Designing a minibinder against Enterococcus TnpV

A phenylalanine, next to a proline, offers an aromatic ring for packing on a helical stretch of the Enterococcus protein TnpV. Two lysines lie toward one end of this site, and a methionine, two threonines and an asparagine toward the other. Every structure and binding effect described here comes from computation, not experiment.

The target sequence: MLELLSLKCLRKCCNISTRFTKNYKKRRKKIMNTPLLQMSNQKEFDQPLQDYGMIAKEYLKENYPFQYTNLMTEGDLMKYLHNLQECAINQEMNLEQQALKVNPYPNTENSLQLANHLKVIQSQVMEQVILEIQSQIDNP

The starting 70-residue minibinder: SEEERIEELKERFVEAAGEGNREAMYNVIREMRKVKRTLGEEDPETLIKLYDALEEEDFEKAKEEFEEYV

Here is the predicted structure of the unmutated complex.
Amino acid sequence: MLELLSLKCLRKCCNISTRFTKNYKKRRKKIMNTPLLQMSNQKEFDQPLQDYGMIAKEYLKENYPFQYTNLMTEGDLMKYLHNLQECAINQEMNLEQQALKVNPYPNTENSLQLANHLKVIQSQVMEQVILEIQSQIDNP
Amino acid sequence: SEEERIEELKERFVEAAGEGNREAMYNVIREMRKVKRTLGEEDPETLIKLYDALEEEDFEKAKEEFEEYV
């Protein structure tokens, strides 16, 4: 049940991001005479990928080499990966909040116990987000 | 002939790599991909190694990988 709800949430986030990207491009074309906005878009796609973006890159490269090379040749790979990364980061935040509601911090002043509780939650959330990234690449 | 086209692309790639001209190298790769599609010889794994060399900006390695891709 939670995994099914999580998959729906990530797909909604990616769909919203896709719609935002299309609408942003339309508005950007209208505003493109503003040098600052042009520089912002170029810098956004030039930024190094973070952990989830690198995980997505390696998964795509290993499992879908034709799609990887097609995106690379068209110059779209970094845009695709940054979109996935942003969706994954947002989903991580949502899942962490949900997990803490279901499994709240124990009522203790033992800082080691509190830190271990968070570490377990964060590990479970990260594993789920990675599965959702892979599922999104498998079924775009 | 296709052999003459391939040799032209090899020469352009070496020149672009010597200049560090990434845009020119990507253009050569696009043209070579068209030749390989016509021949039915697409190999994404070799192409990925070539793109990896370009991302690392290792243009000597990129020349080696282009020869393998061709």
């Amino acid at each position: 049940m939670l995994e099914l709800l999580s998959l729906k949430c990530l797909r909604k986030c990616c769909n919203i991001s896709t719609r935002f990207t299309k609408n942003y491009k339309k508005r950007r074309k209208k505003i493109m005479n503003t040098p600052l906005l042009q520089m912002s878009n170029q810098k956004e796609f030039d930024q190094p990928l973070q952990d989830y973006g690198m995980i997505a890159k390696e998964y795509l490269k290993e499992n879908y080499p034709f799609q990887y090379t097609n995106l690379m040749t068209e110059g779209d790979l970094m845009k695709y990966l940054h979109n996935l990364q942003e969706c994954a980061i947002n989903q991580e935040m949502n899942l962490e909040q949900q997990a803490l509601k279901v499994n709240p911090y124990p009522n203790t002043e033992n800082s080691l116990q509190l830190a271990n509780h968070l570490k377990v939650i964060q590990s479970q959330v990260m594993e789920q987000v990675i599965l959702e990234i892979q599922s999104q690449i498998d079924n775009p | 002939s296709e052999e003459e086209r391939i040799e032209e692309l090899k020469e352009r790639f070496v020149e672009a790599a010597g200049e560090g001209n990434r845009e020119a190298m990507y253009n050569v790769i696009r043209e070579m991909r068209k030749v390989k599609r016509t021949l039915g010889e697409e190999d994404p794994e070799t192409l990925i190694k070539l793109y990896d060399a370009l991302e690392e900006e290792d243009f000597e390695k990129a020349k080696e990988e282009f020869e393998e891709y061709v």

Binder helix 3 makes most of the contacts. Its P44 rests on target P65 and F66, L47 on T69, and I48 on K61, P65, Y68 and T69. Binder Y51 lies against T69 and M72 and hydrogen-bonds to T73, while D52 and E55 form salt bridges to target K61 and K57, respectively, with E55 also touching M72. From binder helix 2, R30 hydrogen-bonds to the target backbone at T73, and R33 to N70, T73 and the T69 backbone. Each step mutates the parent sequence, meaning the best binder so far.

Predicted binding after P44F/I48K/Y51K/E55V deteriorates sharply, and no reliable complex emerges. Two lysines replace side chains that covered the target's P65 to M72 surface, and valine cannot pair with target K57. Any of these could be costly.

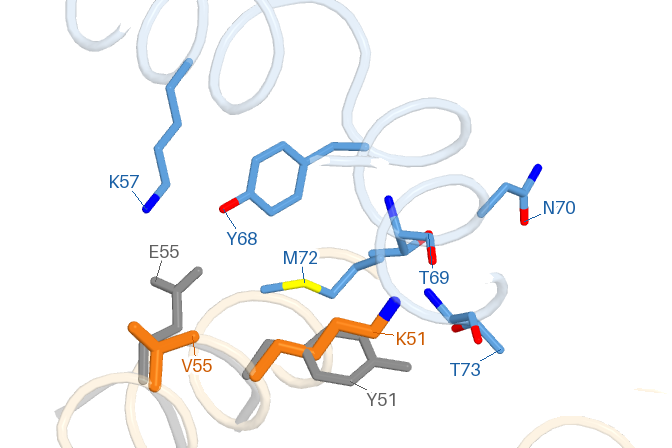
Binder Y51K and E55V near target K57, M72 and T73, with old side chains gray, new ones orange and target residues blue. Dashes in these pictures mark polar contacts in a single prediction; the description keeps to bonds found in a majority of the models.

With R30N/R33M/L47M/E55K, the model has the binder holding TnpV far less tightly, with no settled position. Both arginines that bonded around target T73 are gone, and a positive charge replaces the partner of target K57, plausibly turning attraction into repulsion.

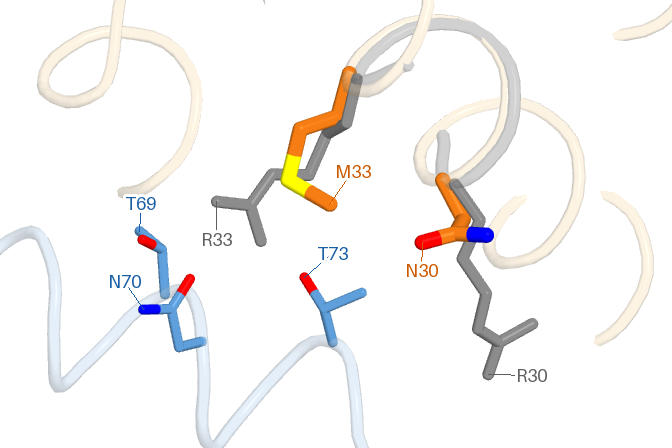
Binder R33M and R30N beside target T69, N70 and T73.

After R37K/I48D/D52S/E55W, the binder shows a large predicted loss in affinity and cannot be placed with confidence. R37 only grazed target N70, so the likelier causes are the removal of both acids that paired with target lysines and the charge put in place of the tightly packed I48.

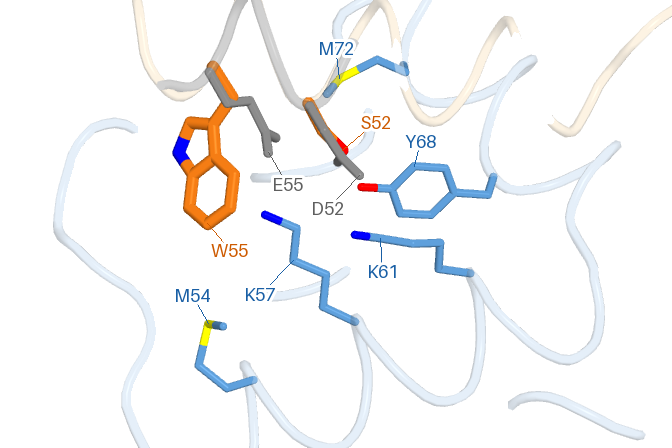
Binder E55W and D52S near target K57, K61 and M72.

P44A/L47K/I48L is expected to leave binding about as it is, but the binder docks differently. A44 now meets target L118 and Q122, L48 lies on L100 and L118, and K47 pairs with E92 and E96. This is another surface, so the tie does not show that the original site tolerates these mutations. The parent sequence stays.

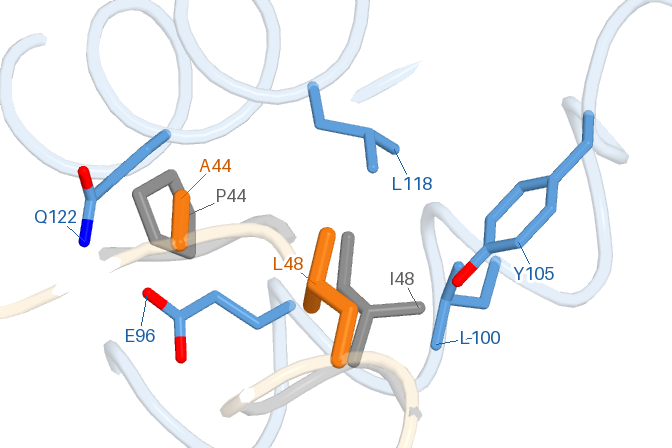
Binder I48L and P44A with target E96, L100, L118 and Q122.

Modelled binding after R37G/P44F falls steeply, leaving no dependable pose. The compact proline sat against target P65 and F66, where phenylalanine may be too bulky. Glycine could also loosen binder helix 2, so the blame cannot be assigned.

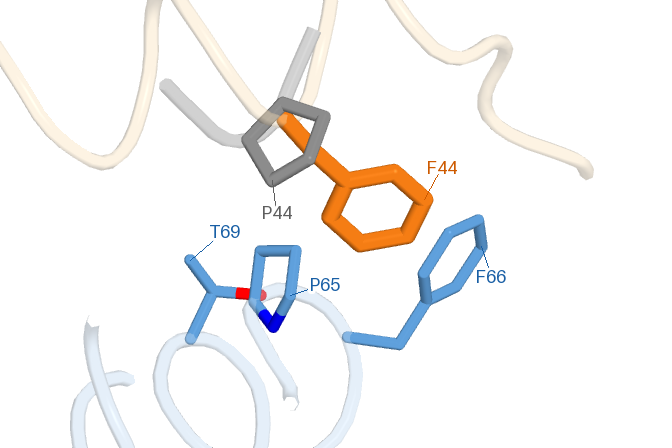
Binder P44F beside target P65, F66 and T69.

With N21D/R33D/I48E/Y51L, predicted binding is much weaker and the docking uncertain. N21 lies in a loop without lasting contact. Aspartate cannot reproduce R33's hydrogen bonds, leucine lacks Y51's hydroxyl, and glutamate brings a charge to the place where I48 lay on target P65 and Y68.

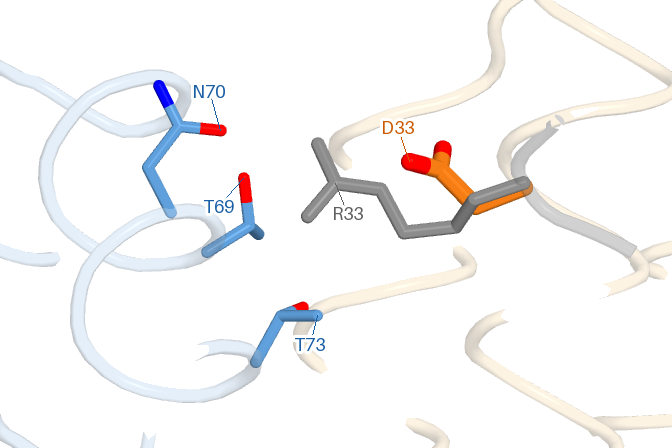
Binder R33D near target T69, N70 and T73.

After L47V/I48T, computed affinity drops far below the parent's, again without a convincing complex. These look like mild mutations, but both shrink side chains that met target T69, and threonine adds polarity. I infer that this patch needs to be well filled with hydrocarbon.

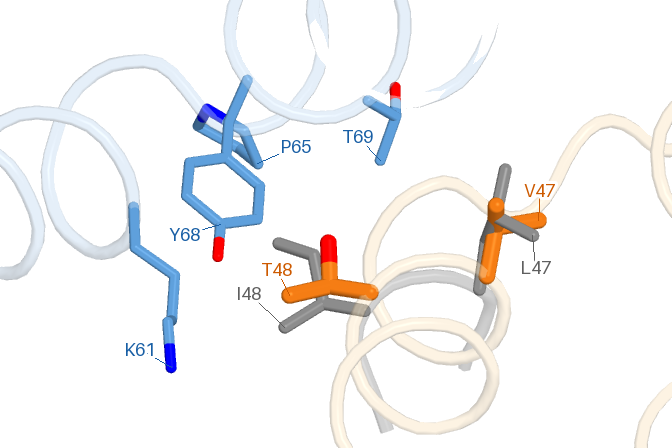
Binder I48T and L47V near target K61, P65, Y68 and T69.

L39G/I48E/Y51L/V70I is expected to weaken binding greatly, and no clear pose is found. Binder L39 and V70 had no sustained contact with the target. The lost packing of I48 is a likely cause, though Y51L again accompanies it and the two cannot be separated here.

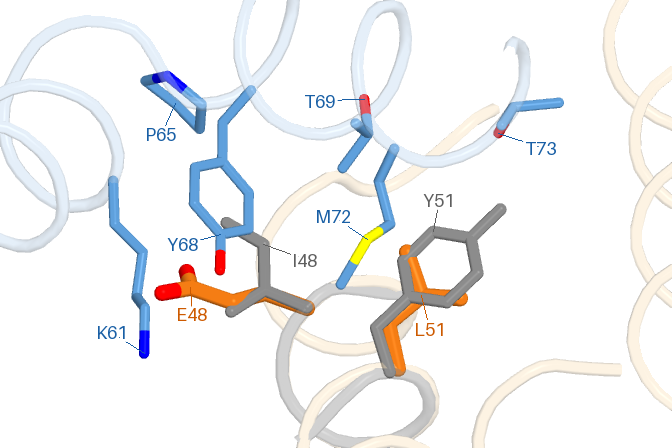
Binder Y51L and I48E beside target P65, Y68, T69, M72 and T73.

Binding after L47F/I48F/D52F/E55Q is computed to be far poorer, with no trustworthy arrangement of the chains. Extra hydrophobic bulk is evidently not enough. Three rings may crowd the space that L47, I48 and D52 occupied, and neither target K57 nor K61 keeps its acidic partner.

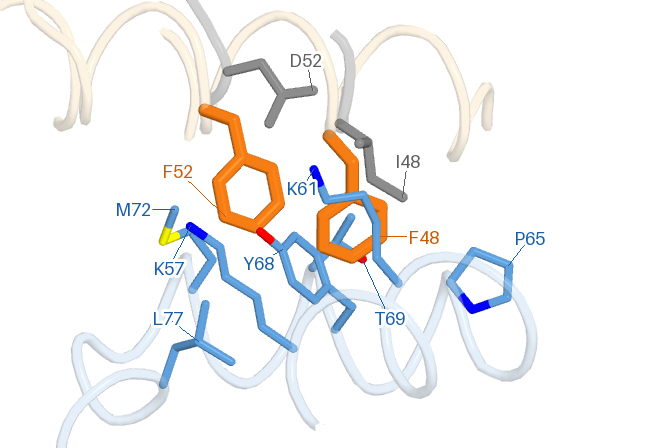
Binder I48F and D52F near target K61, P65, Y68 and T69.

With R33Q/R37K/E42K, the binder is predicted to bind more tightly, and this becomes the parent sequence. Q33 gives up the arginine's hydrogen bonds and only brushes target T73, K37 loses a faint contact with N70, and K42 skims F66 as the glutamate did. The contacts do not explain the gain, but R33's bonds are clearly dispensable in the model.

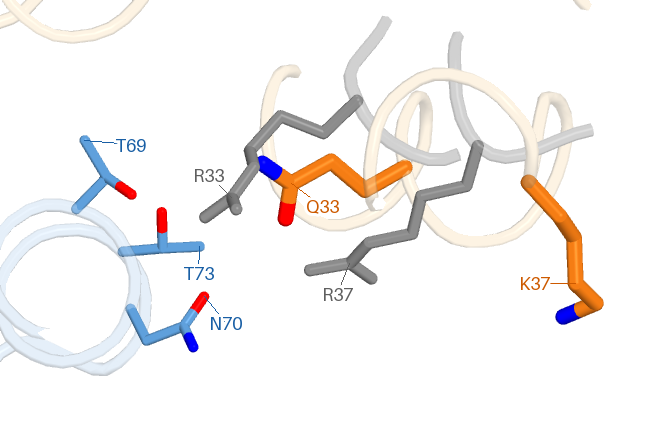
Binder R33Q and R37K near target T69, N70 and T73.

After Q33S/E41D, predicted affinity is on a par with the parent's. Serine sits more firmly on target T73, while D41 loses a slight touch on F66 and binder E55 comes off M72. These small changes may cancel, and neither mutation is kept.

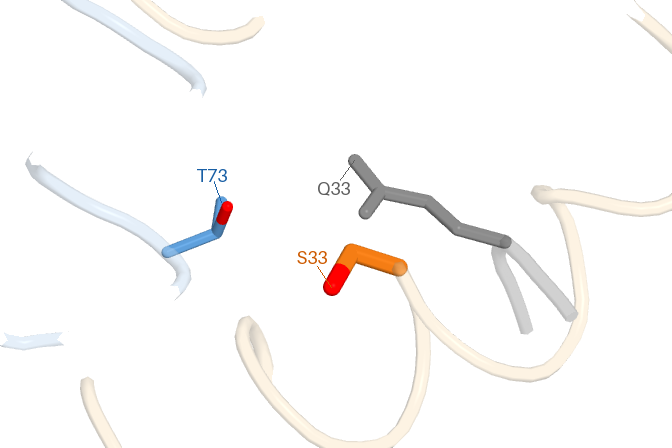
Binder Q33S beside target T73.

Q33L/E41T is expected to improve binding, and both mutations carry forward. L33 is as marginal against target T73 as glutamine was, and T41 still only grazes F66. Leucine's preference for helices or the removal of a charge near the ring might help, but no new contact accounts for it.

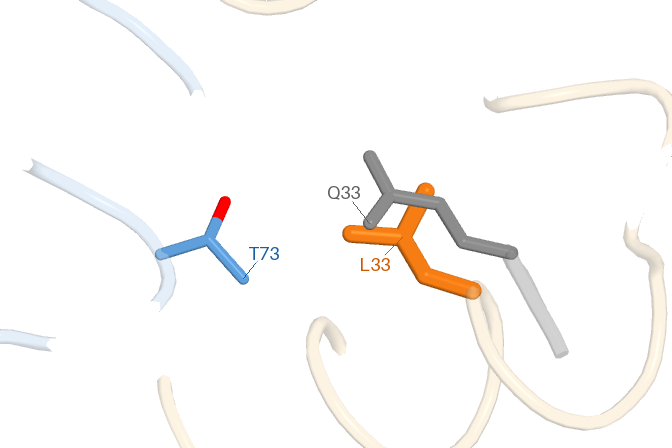
Binder Q33L beside target T73.

Predicted binding after K42F/E45Q/Y51R deteriorates badly, and the binder finds no definite seat. K42 and E45 were peripheral, lightly touching target F66 and P65. The stronger suspect is Y51R, which, like the earlier lysine, puts a charge where an uncharged side chain covered target T69 and M72.

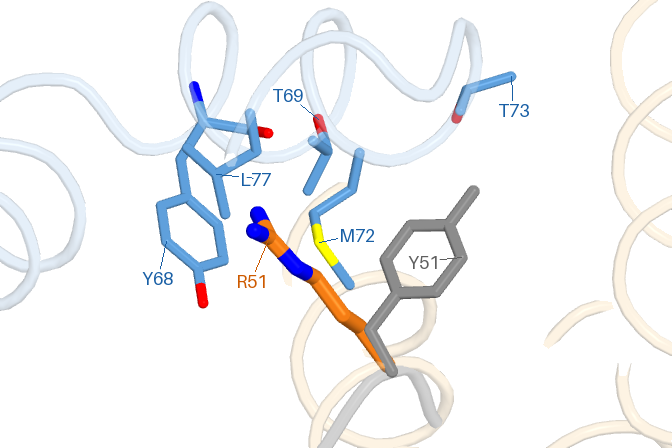
Binder Y51R near target Y68, T69, M72 and T73.

With L33K/K42E/E45D/Y51L, the binder appears in the model to bind more tightly, giving a new parent sequence. K33 hydrogen-bonds to target N70, the restored E42 packs against F66, and D45 remains at the edge of P65. L51 trades the tyrosine's hydrogen bond for packing across target T69, M72 and T73. No single mutation can be credited, but leucine is acceptable here, which points toward I48E in the two earlier steps that combined them.

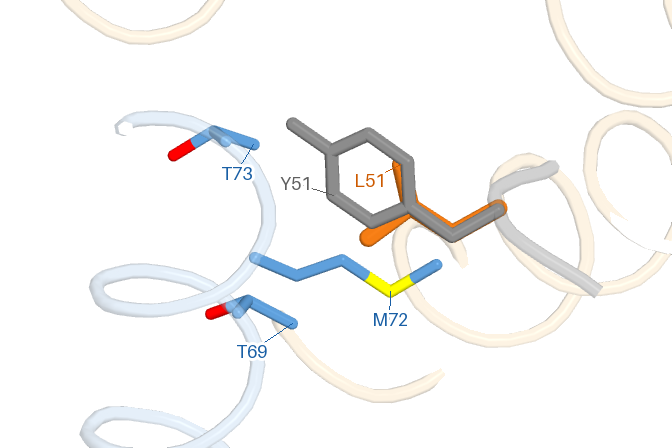
Binder Y51L against target T69, M72 and T73.

After D45E/L47T/E55R, the binder shows a large computed loss in affinity. T47 still reaches target T69 and E45 leaves P65, while R55 sets a positive charge close to K57 in place of the salt bridge. Binder E42, I48 and L51 lose their packing on F66, P65 and T69, respectively, so the repulsion may unsettle the whole helix.

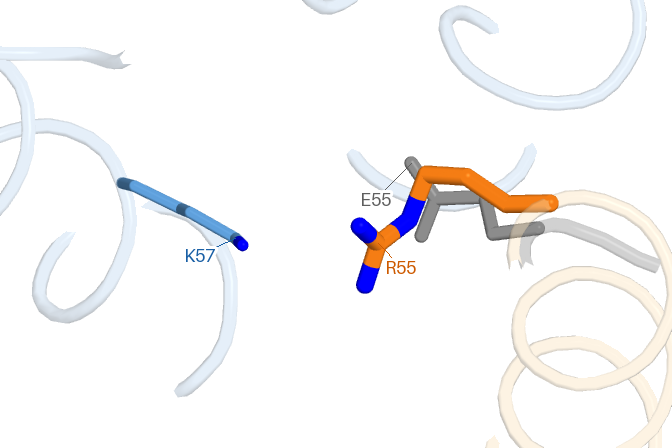
Binder E55R near target K57.

P44A/E55R is expected to weaken binding severely. Alanine keeps the proline's contacts with target P65 and F66, but R55 has no bridge to K57 and scarcely reaches M72. Although binder K33 gains contact with T73, I48 slips off P65, L51 off T69, and D52 loses K61. E55R, shared with the previous step, is the likelier cause, though it is never tested alone.

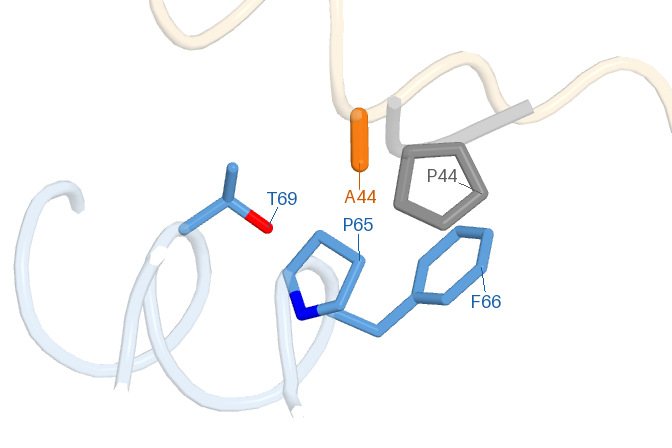
Binder P44A beside target P65, F66 and T69.

The best design is therefore the one from the L33K/K42E/E45D/Y51L step, which differs from the start by R33K/R37K/E41T/E45D/Y51L. It has a confidently modelled interface and is predicted to bind far better than the starting binder.

Its sequence: SEEERIEELKERFVEAAGEGNREAMYNVIREMKKVKKTLGTEDPDTLIKLLDALEEEDFEKAKEEFEEYV

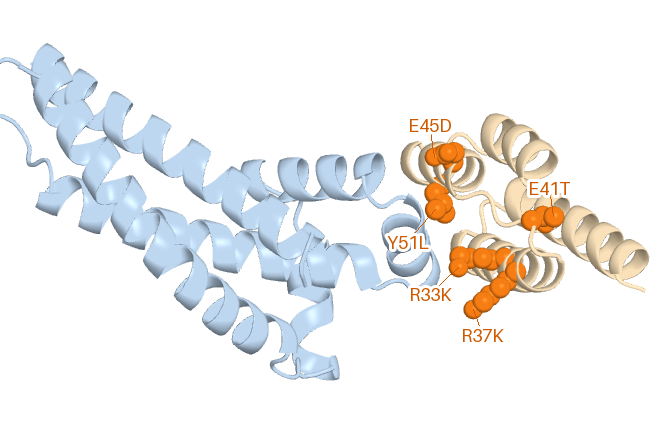
The final complex, with the target pale blue, the binder pale orange and side chains that differ from the start as orange spheres.

For this site, the predictions favor a helix with a hydrophobic middle and an acidic end. Binder I48, supported by L47, covers the target surface around P65, Y68 and T69; every variant replacing it either fares much worse or docks elsewhere. A compact residue at 44 suits target P65 and F66, and position 51 takes leucine or tyrosine against T69, M72 and T73. Binder D52 and E55 should stay acidic to meet target K61 and K57. R30 keeps its backbone hydrogen bond at target T73 in the best design, while position 33 accepts several side chains and the rim at 37, 41, 42 and 45 allows some variation. Although these inferences rest on combined mutations, the predictions argue against charge at 48, positive charge at 51 or 55, phenylalanine at 44, and shrinking or greatly enlarging the pair at 47 and 48.